The target was a bacterial DNA-binding transcriptional regulator of the MarR family.

Target sequence: MTFSYDHNQSLGYLTGIASRLLSNLLATRLKAAGIEMTPEQWGAIIMLLNDGAMTQGQLGARLHLEKSSVSRLINGLEKRGWIERIKDRNDSRQKLVAPTPKALDTAEHCATLARAIHEEAQLGMNEHDKIASRSLLSRIIRNLEGASR

Starting minibinder sequence: SDEGLSPAERARRRRERYKVYFKRLADKYLAEAANSIPGSHEHRLLVEAAEYYLEKLREVKALDQ

The two are predicted to dock like this:
Amino acid sequence: MTFSYDHNQSLGYLTGIASRLLSNLLATRLKAAGIEMTPEQWGAIIMLLNDGAMTQGQLGARLHLEKSSVSRLINGLEKRGWIERIKDRNDSRQKLVAPTPKALDTAEHCATLARAIHEEAQLGMNEHDKIASRSLLSRIIRNLEGASR
Amino acid sequence: SDEGLSPAERARRRRERYKVYFKRLADKYLAEAANSIPGSHEHRLLVEAAEYYLEKLREVKALDQ
Repeated sequence: MTFSYDHNQSLGYLTGIASRLLSNLLATRLKAAGIEMTPEQWGAIIMLLNDGAMTQGQLGARLHLEKSSVSRLINGLEKRGWIERIKDRNDSRQKLVAPTPKALDTAEHCATLARAIHEEAQLGMNEHDKIASRSLLSRIIRNLEGASR
Repeated sequence: SDEGLSPAERARRRRERYKVYFKRLADKYLAEAANSIPGSHEHRLLVEAAEYYLEKLREVKALDQ
């Protein structure tokens, strides 16, 4: 009786390792550029820059993070000056978070570093394969989002 | 993209980027607020977001004098 599960062909292994390698390289490049930002913080900042101010709960849902993880992420972002909490005149339970001018000014540099890493990861791939890989990953994400409902 | 620009020209370009960004988000939240139920929690949050970006837009416009 033999166990048969090839992790090298596993979607979970492949996506997990690719994600970790991308993140590790971005962390190195951000540090080398003197940018006090983690790859996880970048993910949150770029979402806030593109989509605007939102609640901590909304950000956590969009990042697929548990409450404690999003709370730690938000606190770290605020401590480093990447986000601010919008002053609430009437109800402090539902504060919005927004990117600061520091984040706005730094974003293009971070995006340039991230794009360079993506080019390295896709070395030797033609444009069709680059588009197909993103499309297939997006389909996987949508399927997993449906399963979580 | 800022290479070769004077400090004043770089500052002006930076302010223009902020204006475009803040206006885009203000317009987005105003539109969403208009489609939400007045008095709802959702409506209140959308209005707060819109007001935040409108204030930021006003602040950056004031720097242009």

All structures and binding changes described here were computed predictions, not measurements.

## Mutant 1: position 52

Checked Y to V at position 52 in silico; it looked like a downgrade in predicted binding. On the binder's second helix, Y52 had hydrogen-bonded to target E84 and rested against target I86 and A98. The mutant could not be placed reliably on the target. Valine, short and without a hydroxyl, probably could replace neither interaction.

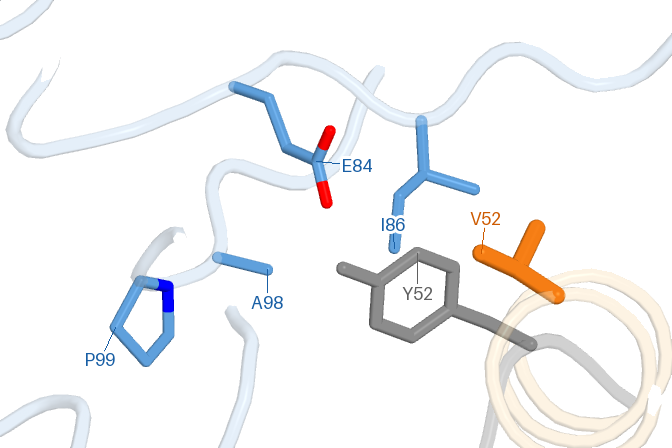
Y to V at position 52, with the old side chain gray, the new one orange, and target E84, I86, A98 and P99 blue. Here and below, any dashes link polar atoms that lie close in one sampled model; only those that persist from model to model count as bonds in the text.

## Mutant 2: position 49

With A to S at position 49, the predicted interaction with the target was weakened. Binder A49, on the second helix, had only grazed target L96, and the mutant gave no dependable binding geometry. A polar hydroxyl may have been poorly suited to a spot beside leucine.

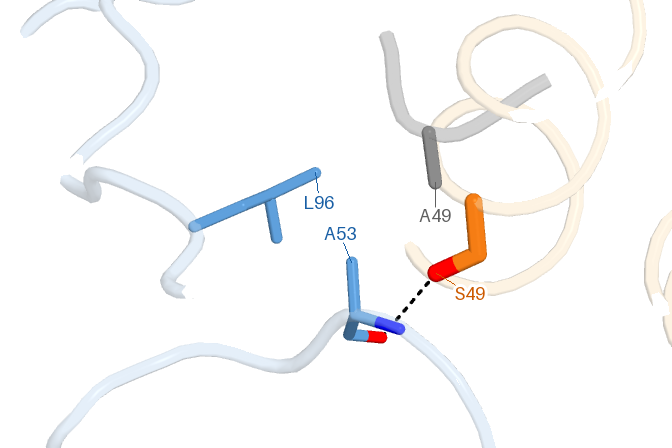
A to S at position 49, with target A53 and L96.

## Mutant 3: position 14

Modeling suggested that R to W at position 14 loosened binding relative to the reference, still the starting design. R14, on the binder's first helix, had made marginal contact with target D105. The mutant's placement was uncertain. Losing a positive charge near that aspartate might have mattered, but so faint a contact did not explain the result.

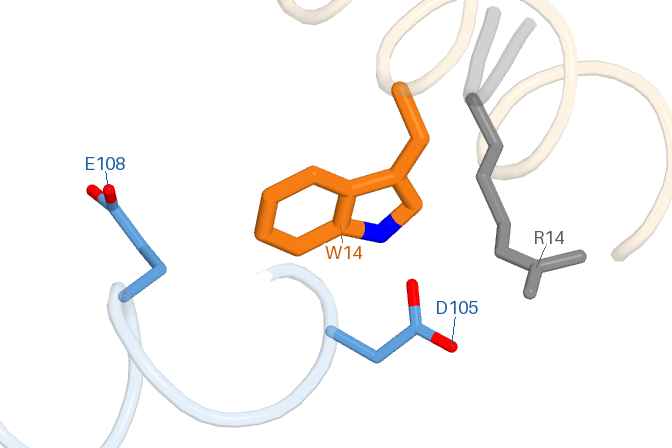
R to W at position 14, with target D105 and E108.

## Mutant 4: position 41

Checked H to R at position 41 computationally; it looked like a wash. On the binder's second helix, histidine had just brushed target Q94, whereas the longer arginine lay against it. The closer contact brought no evident benefit, and the change was not kept.

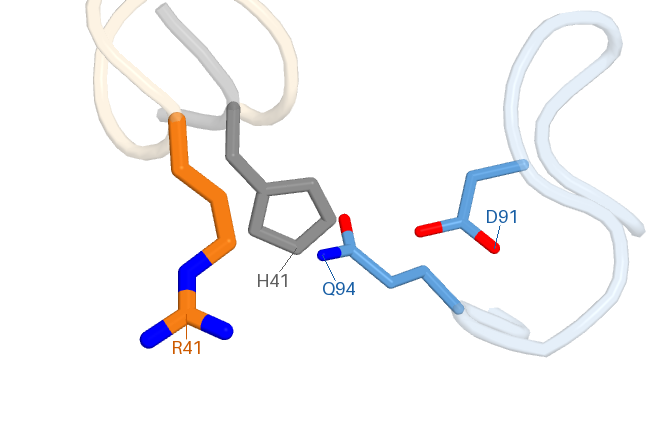
H to R at position 41, with target D91 and Q94.

## Mutant 5: position 45

In the mutant with L to D at position 45, the modeled interaction was weakened. L45, on the binder's second helix, had sat against target T55 and Q94. No trustworthy arrangement emerged with aspartate. Although both target residues are polar, their carbon portions likely suited leucine better than a short, charged group that is costly to remove from water.

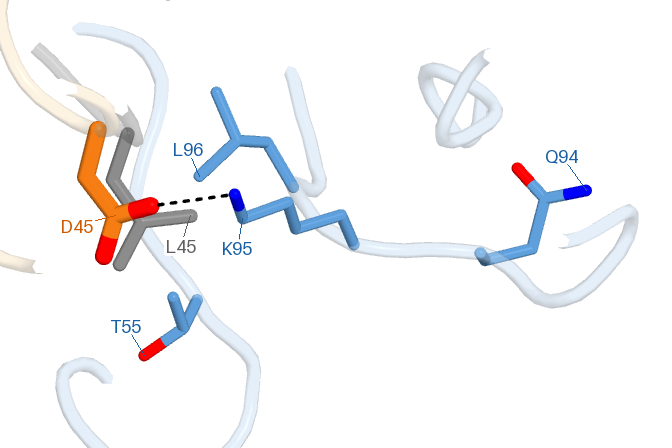
L to D at position 45, with target T55, Q94, K95 and L96.

## Mutant 6: position 21

The calculation suggested that Y to W at position 21 loosened binding versus the reference. From the binder's first helix, Y21 had nestled against target L49 and L104 and hydrogen-bonded to the L49 backbone. The mutant's contacts could not be assigned with confidence, but the double ring may have been too bulky for this space.

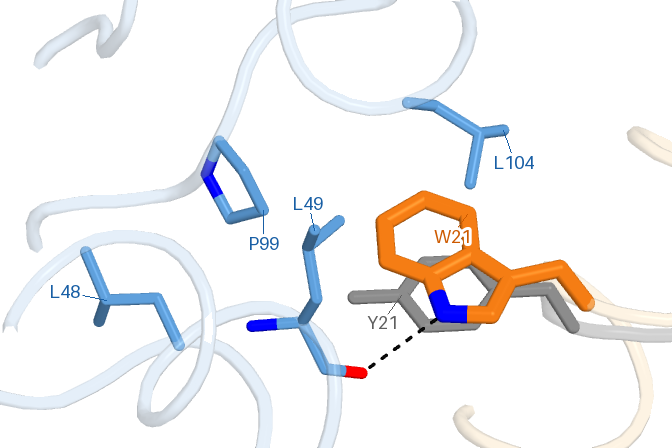
Y to W at position 21, with target L48, L49, P99 and L104.

## Mutant 7: position 48

Checked E to L at position 48 in silico; it looked like an upgrade in predicted binding. E48, on the binder's second helix, had held a negative charge near the likewise negative target D88. Leucine instead settled against target I86, D88 and L96. Relief of repulsion and added nonpolar contact probably outweighed the loss of a salt bridge between binder E51 and target R89. This mutant became the reference.

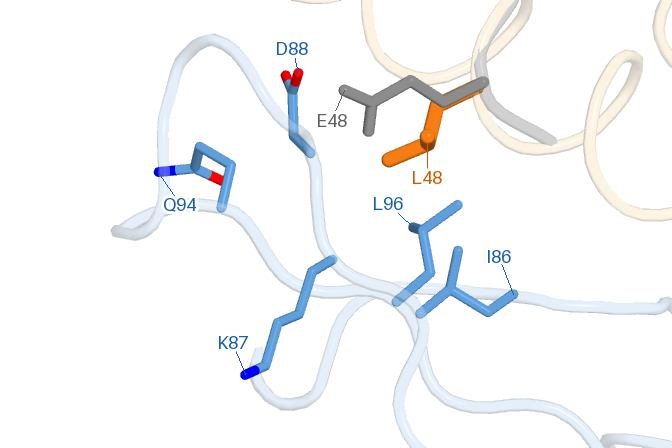
E to L at position 48, with target residues including I86, D88 and L96.

## Mutant 8: position 22

With F to Y at position 22, the computed interaction was strengthened. Both rings leaned on target L104 from the binder's first helix, and the added hydroxyl showed no hydrogen bond to the target, so the contacts left the gain unexplained. The change was carried forward alongside binder L48.

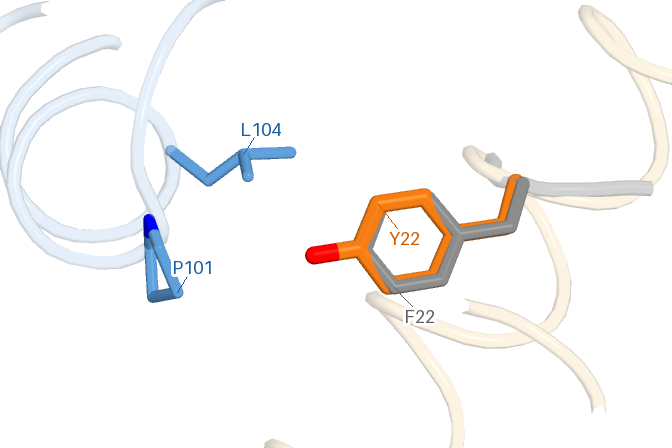
F to Y at position 22, with target P101 and L104.

## Mutant 9: position 21

The modeled complex suggested that Y to V at position 21 greatly loosened binding versus the reference. Tyrosine had spanned target L49 and L104 and bonded to the L49 backbone; valine retained only a glancing contact with L104. It was apparently too short to fill the space between the two leucines. The binder kept Y21.

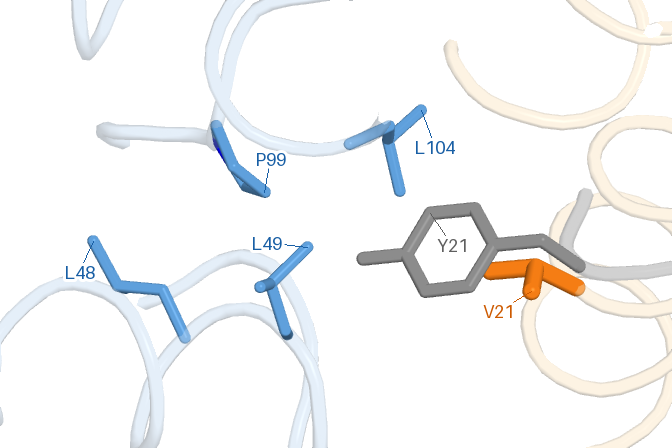
Y to V at position 21, with target L48, L49, P99 and L104.

## Mutant 10: position 41

Checked H to K at position 41 in silico; predicted binding stayed about level. In this reference, binder H41 already rested on target Q94, and lysine did the same. Together with the arginine result, this suggested a tolerant site where added positive charge offered little. Histidine stayed.

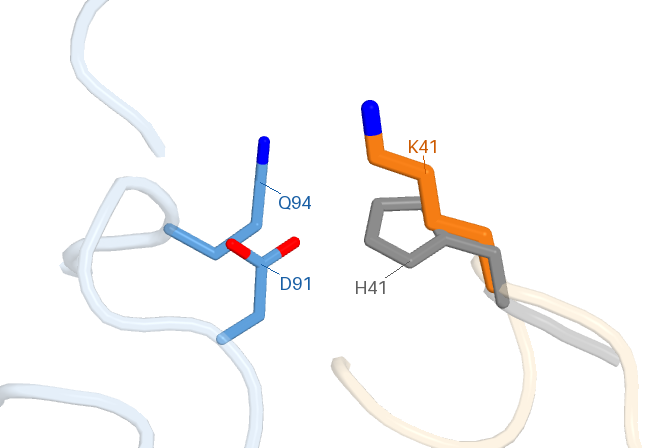
H to K at position 41, with target D91 and Q94.

## Mutant 11: position 29

In the mutant with Y to S at position 29, the predicted interaction was preserved. Y29, on the binder's first helix, had covered target G52 and hydrogen-bonded to the backbone of target D51 and A53. Serine made no lasting contact, and binder Y21 also lost its bond to target L49. These bonds seemed to add little net benefit, perhaps because water could satisfy the same groups. The reference was unchanged.

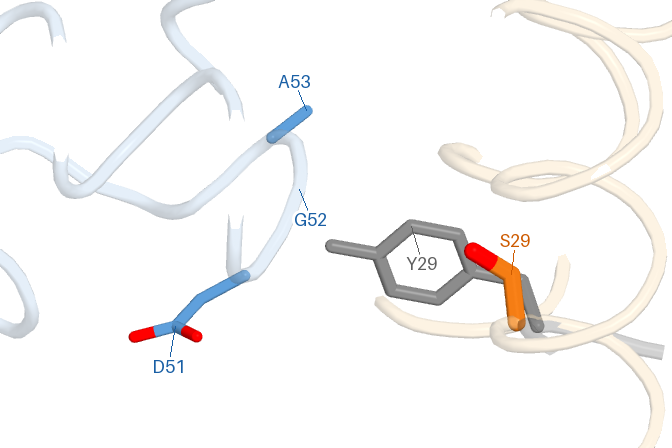
Y to S at position 29, with target D51, G52 and A53.

## Mutant 12: position 29

The modeled complex suggested that Y to F at position 29 tightened binding. Phenylalanine gave up the backbone hydrogen bonds but stayed over target G52. Elsewhere, binder Y53 gained contact with that glycine, and binder H41 lost its packing against target Q94.

Glycine's lack of a side chain lets a ring lie close to the backbone. The cost of burying tyrosine's hydroxyl may have offset that benefit, which would also explain why serine had matched tyrosine. This mutant became the reference.

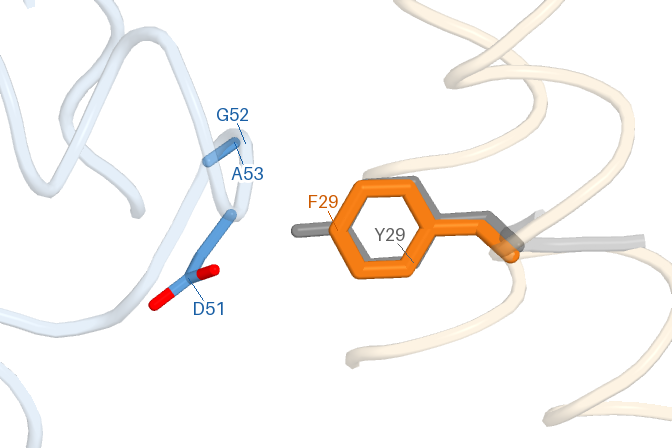
Y to F at position 29, with target D51, G52 and A53.

## Mutant 13: position 53

Checked Y to L at position 53 computationally; it looked like a downgrade. Y53, on the binder's second helix, had lain across target G52 and A53 and hydrogen-bonded to the A53 backbone. Leucine held no consistent contact, and binder R24 lost its bond to the target N50 backbone. Binder L25 and F29 picked up contact with target D51, and F29 with A53 too, but this apparently could not replace the ring's fit against the loop. Tyrosine was retained.

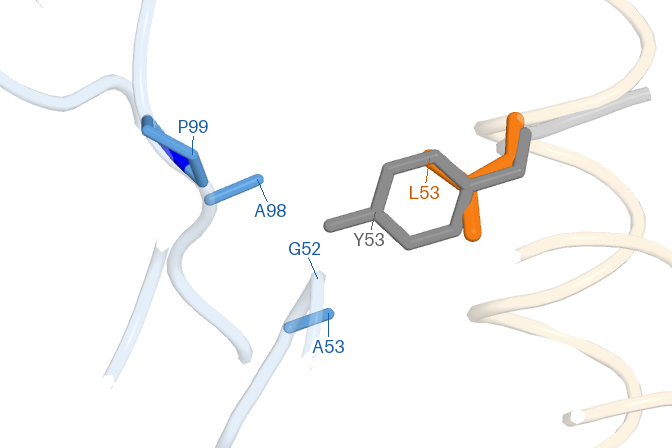
Y to L at position 53, with target G52, A53, A98 and P99.

## Mutant 14: position 21

With Y to F at position 21, the computed interaction was maintained. Phenylalanine lost the backbone hydrogen bond but still pressed against target L49 and L104, while binder H41 regained contact with target Q94. Set beside valine and tryptophan, this implied that a ring of suitable size mattered more than the hydroxyl. The reference kept tyrosine.

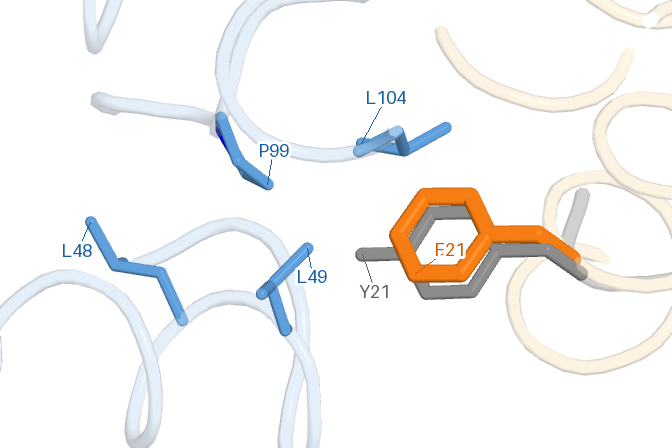
Y to F at position 21, with target L48, L49, P99 and L104.

## Mutant 15: position 25

Modeling suggested that L to K at position 25 left binding essentially unchanged. Like leucine, lysine reached target G52 from the binder's first helix, and it added hydrogen bonds to the backbone of target L49 and N50. However, binder R24 lost its bond to that N50 backbone, and binder R44 lost a salt bridge to target D88. Gains and losses may have canceled, and leucine stayed.

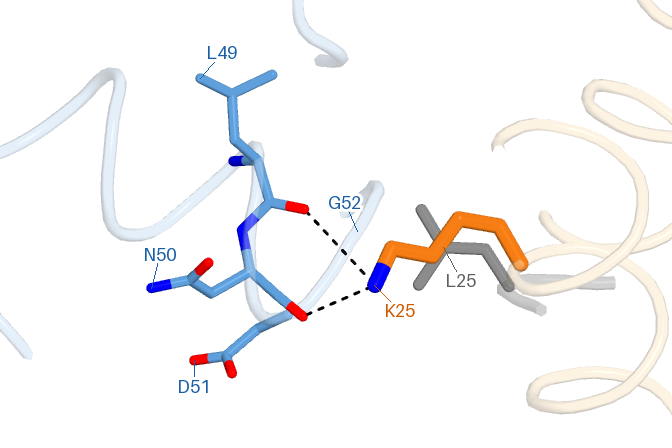
L to K at position 25, with target L49, N50, D51 and G52.

## Mutant 16: position 25

Checked L to M at position 25 in silico; it looked like a wash. Where leucine had rested on target G52, methionine only skimmed target L49 through G52. Binder R24 lost its bond to target N50, and binder Y53 its packing on target G52. The contacts did not show why these losses were tolerated. The change was not kept.

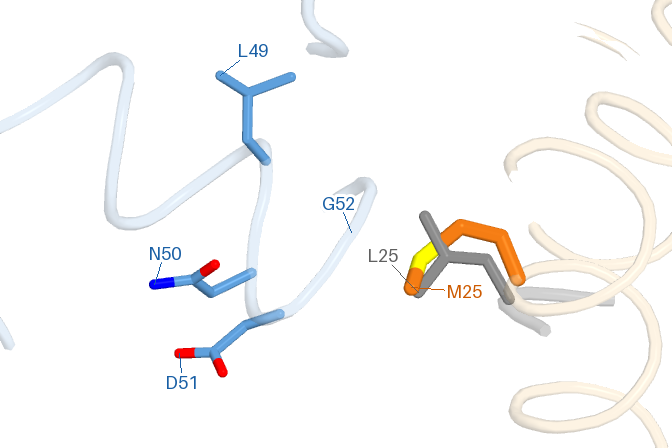
L to M at position 25, with target L49, N50, D51 and G52.

## The best design and what the target favored

The best design combined E to L at position 48, F to Y at position 22 and Y to F at position 29. Its predicted binding ranked far above that of the start, and its interface was modeled with confidence.

Final sequence: SDEGLSPAERARRRRERYKVYYKRLADKFLAEAANSIPGSHEHRLLVLAAEYYLEKLREVKALDQ

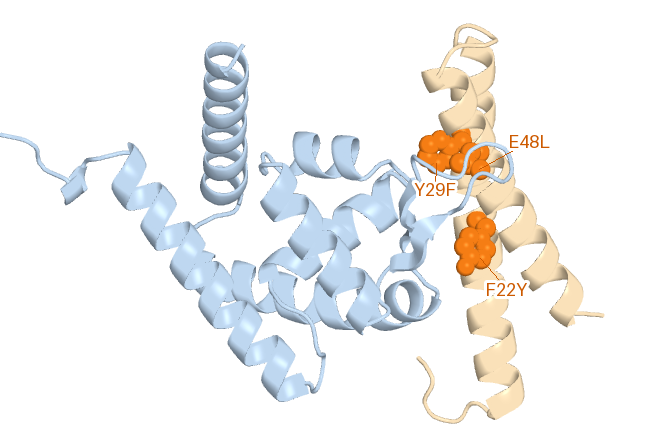
The whole final complex, with the target pale blue, the binder pale orange, and side chains that differ from the start as orange spheres.

Against target L49 and L104, the predictions favored a single aromatic ring, Y or F, at binder position 21, and Y over F at position 22. Over the target loop at G52 and A53, they favored F at binder position 29 and Y at 53. Around target E84, I86 and L96, they favored leucine at binder position 48, alanine over serine at 49, and tyrosine at 52, with leucine at 45 resting on target T55.

Binder positions 25 and 41 tolerated the changes tried, without gain. Binder Y18, R24 and K28 supplied hydrogen bonds in the final model, and R44 and K56 formed salt bridges with the target's acidic side chains, but none of these was varied.

The predictions disfavored acidic residues at binder positions 45 and 48, tryptophan at 14 and 21, and smaller aliphatic side chains in place of the rings at 21, 52 and 53. Overall, they favored well-fitted rings and nonpolar contact, while backbone hydrogen bonds from positions 21, 25 and 29 appeared to count for little.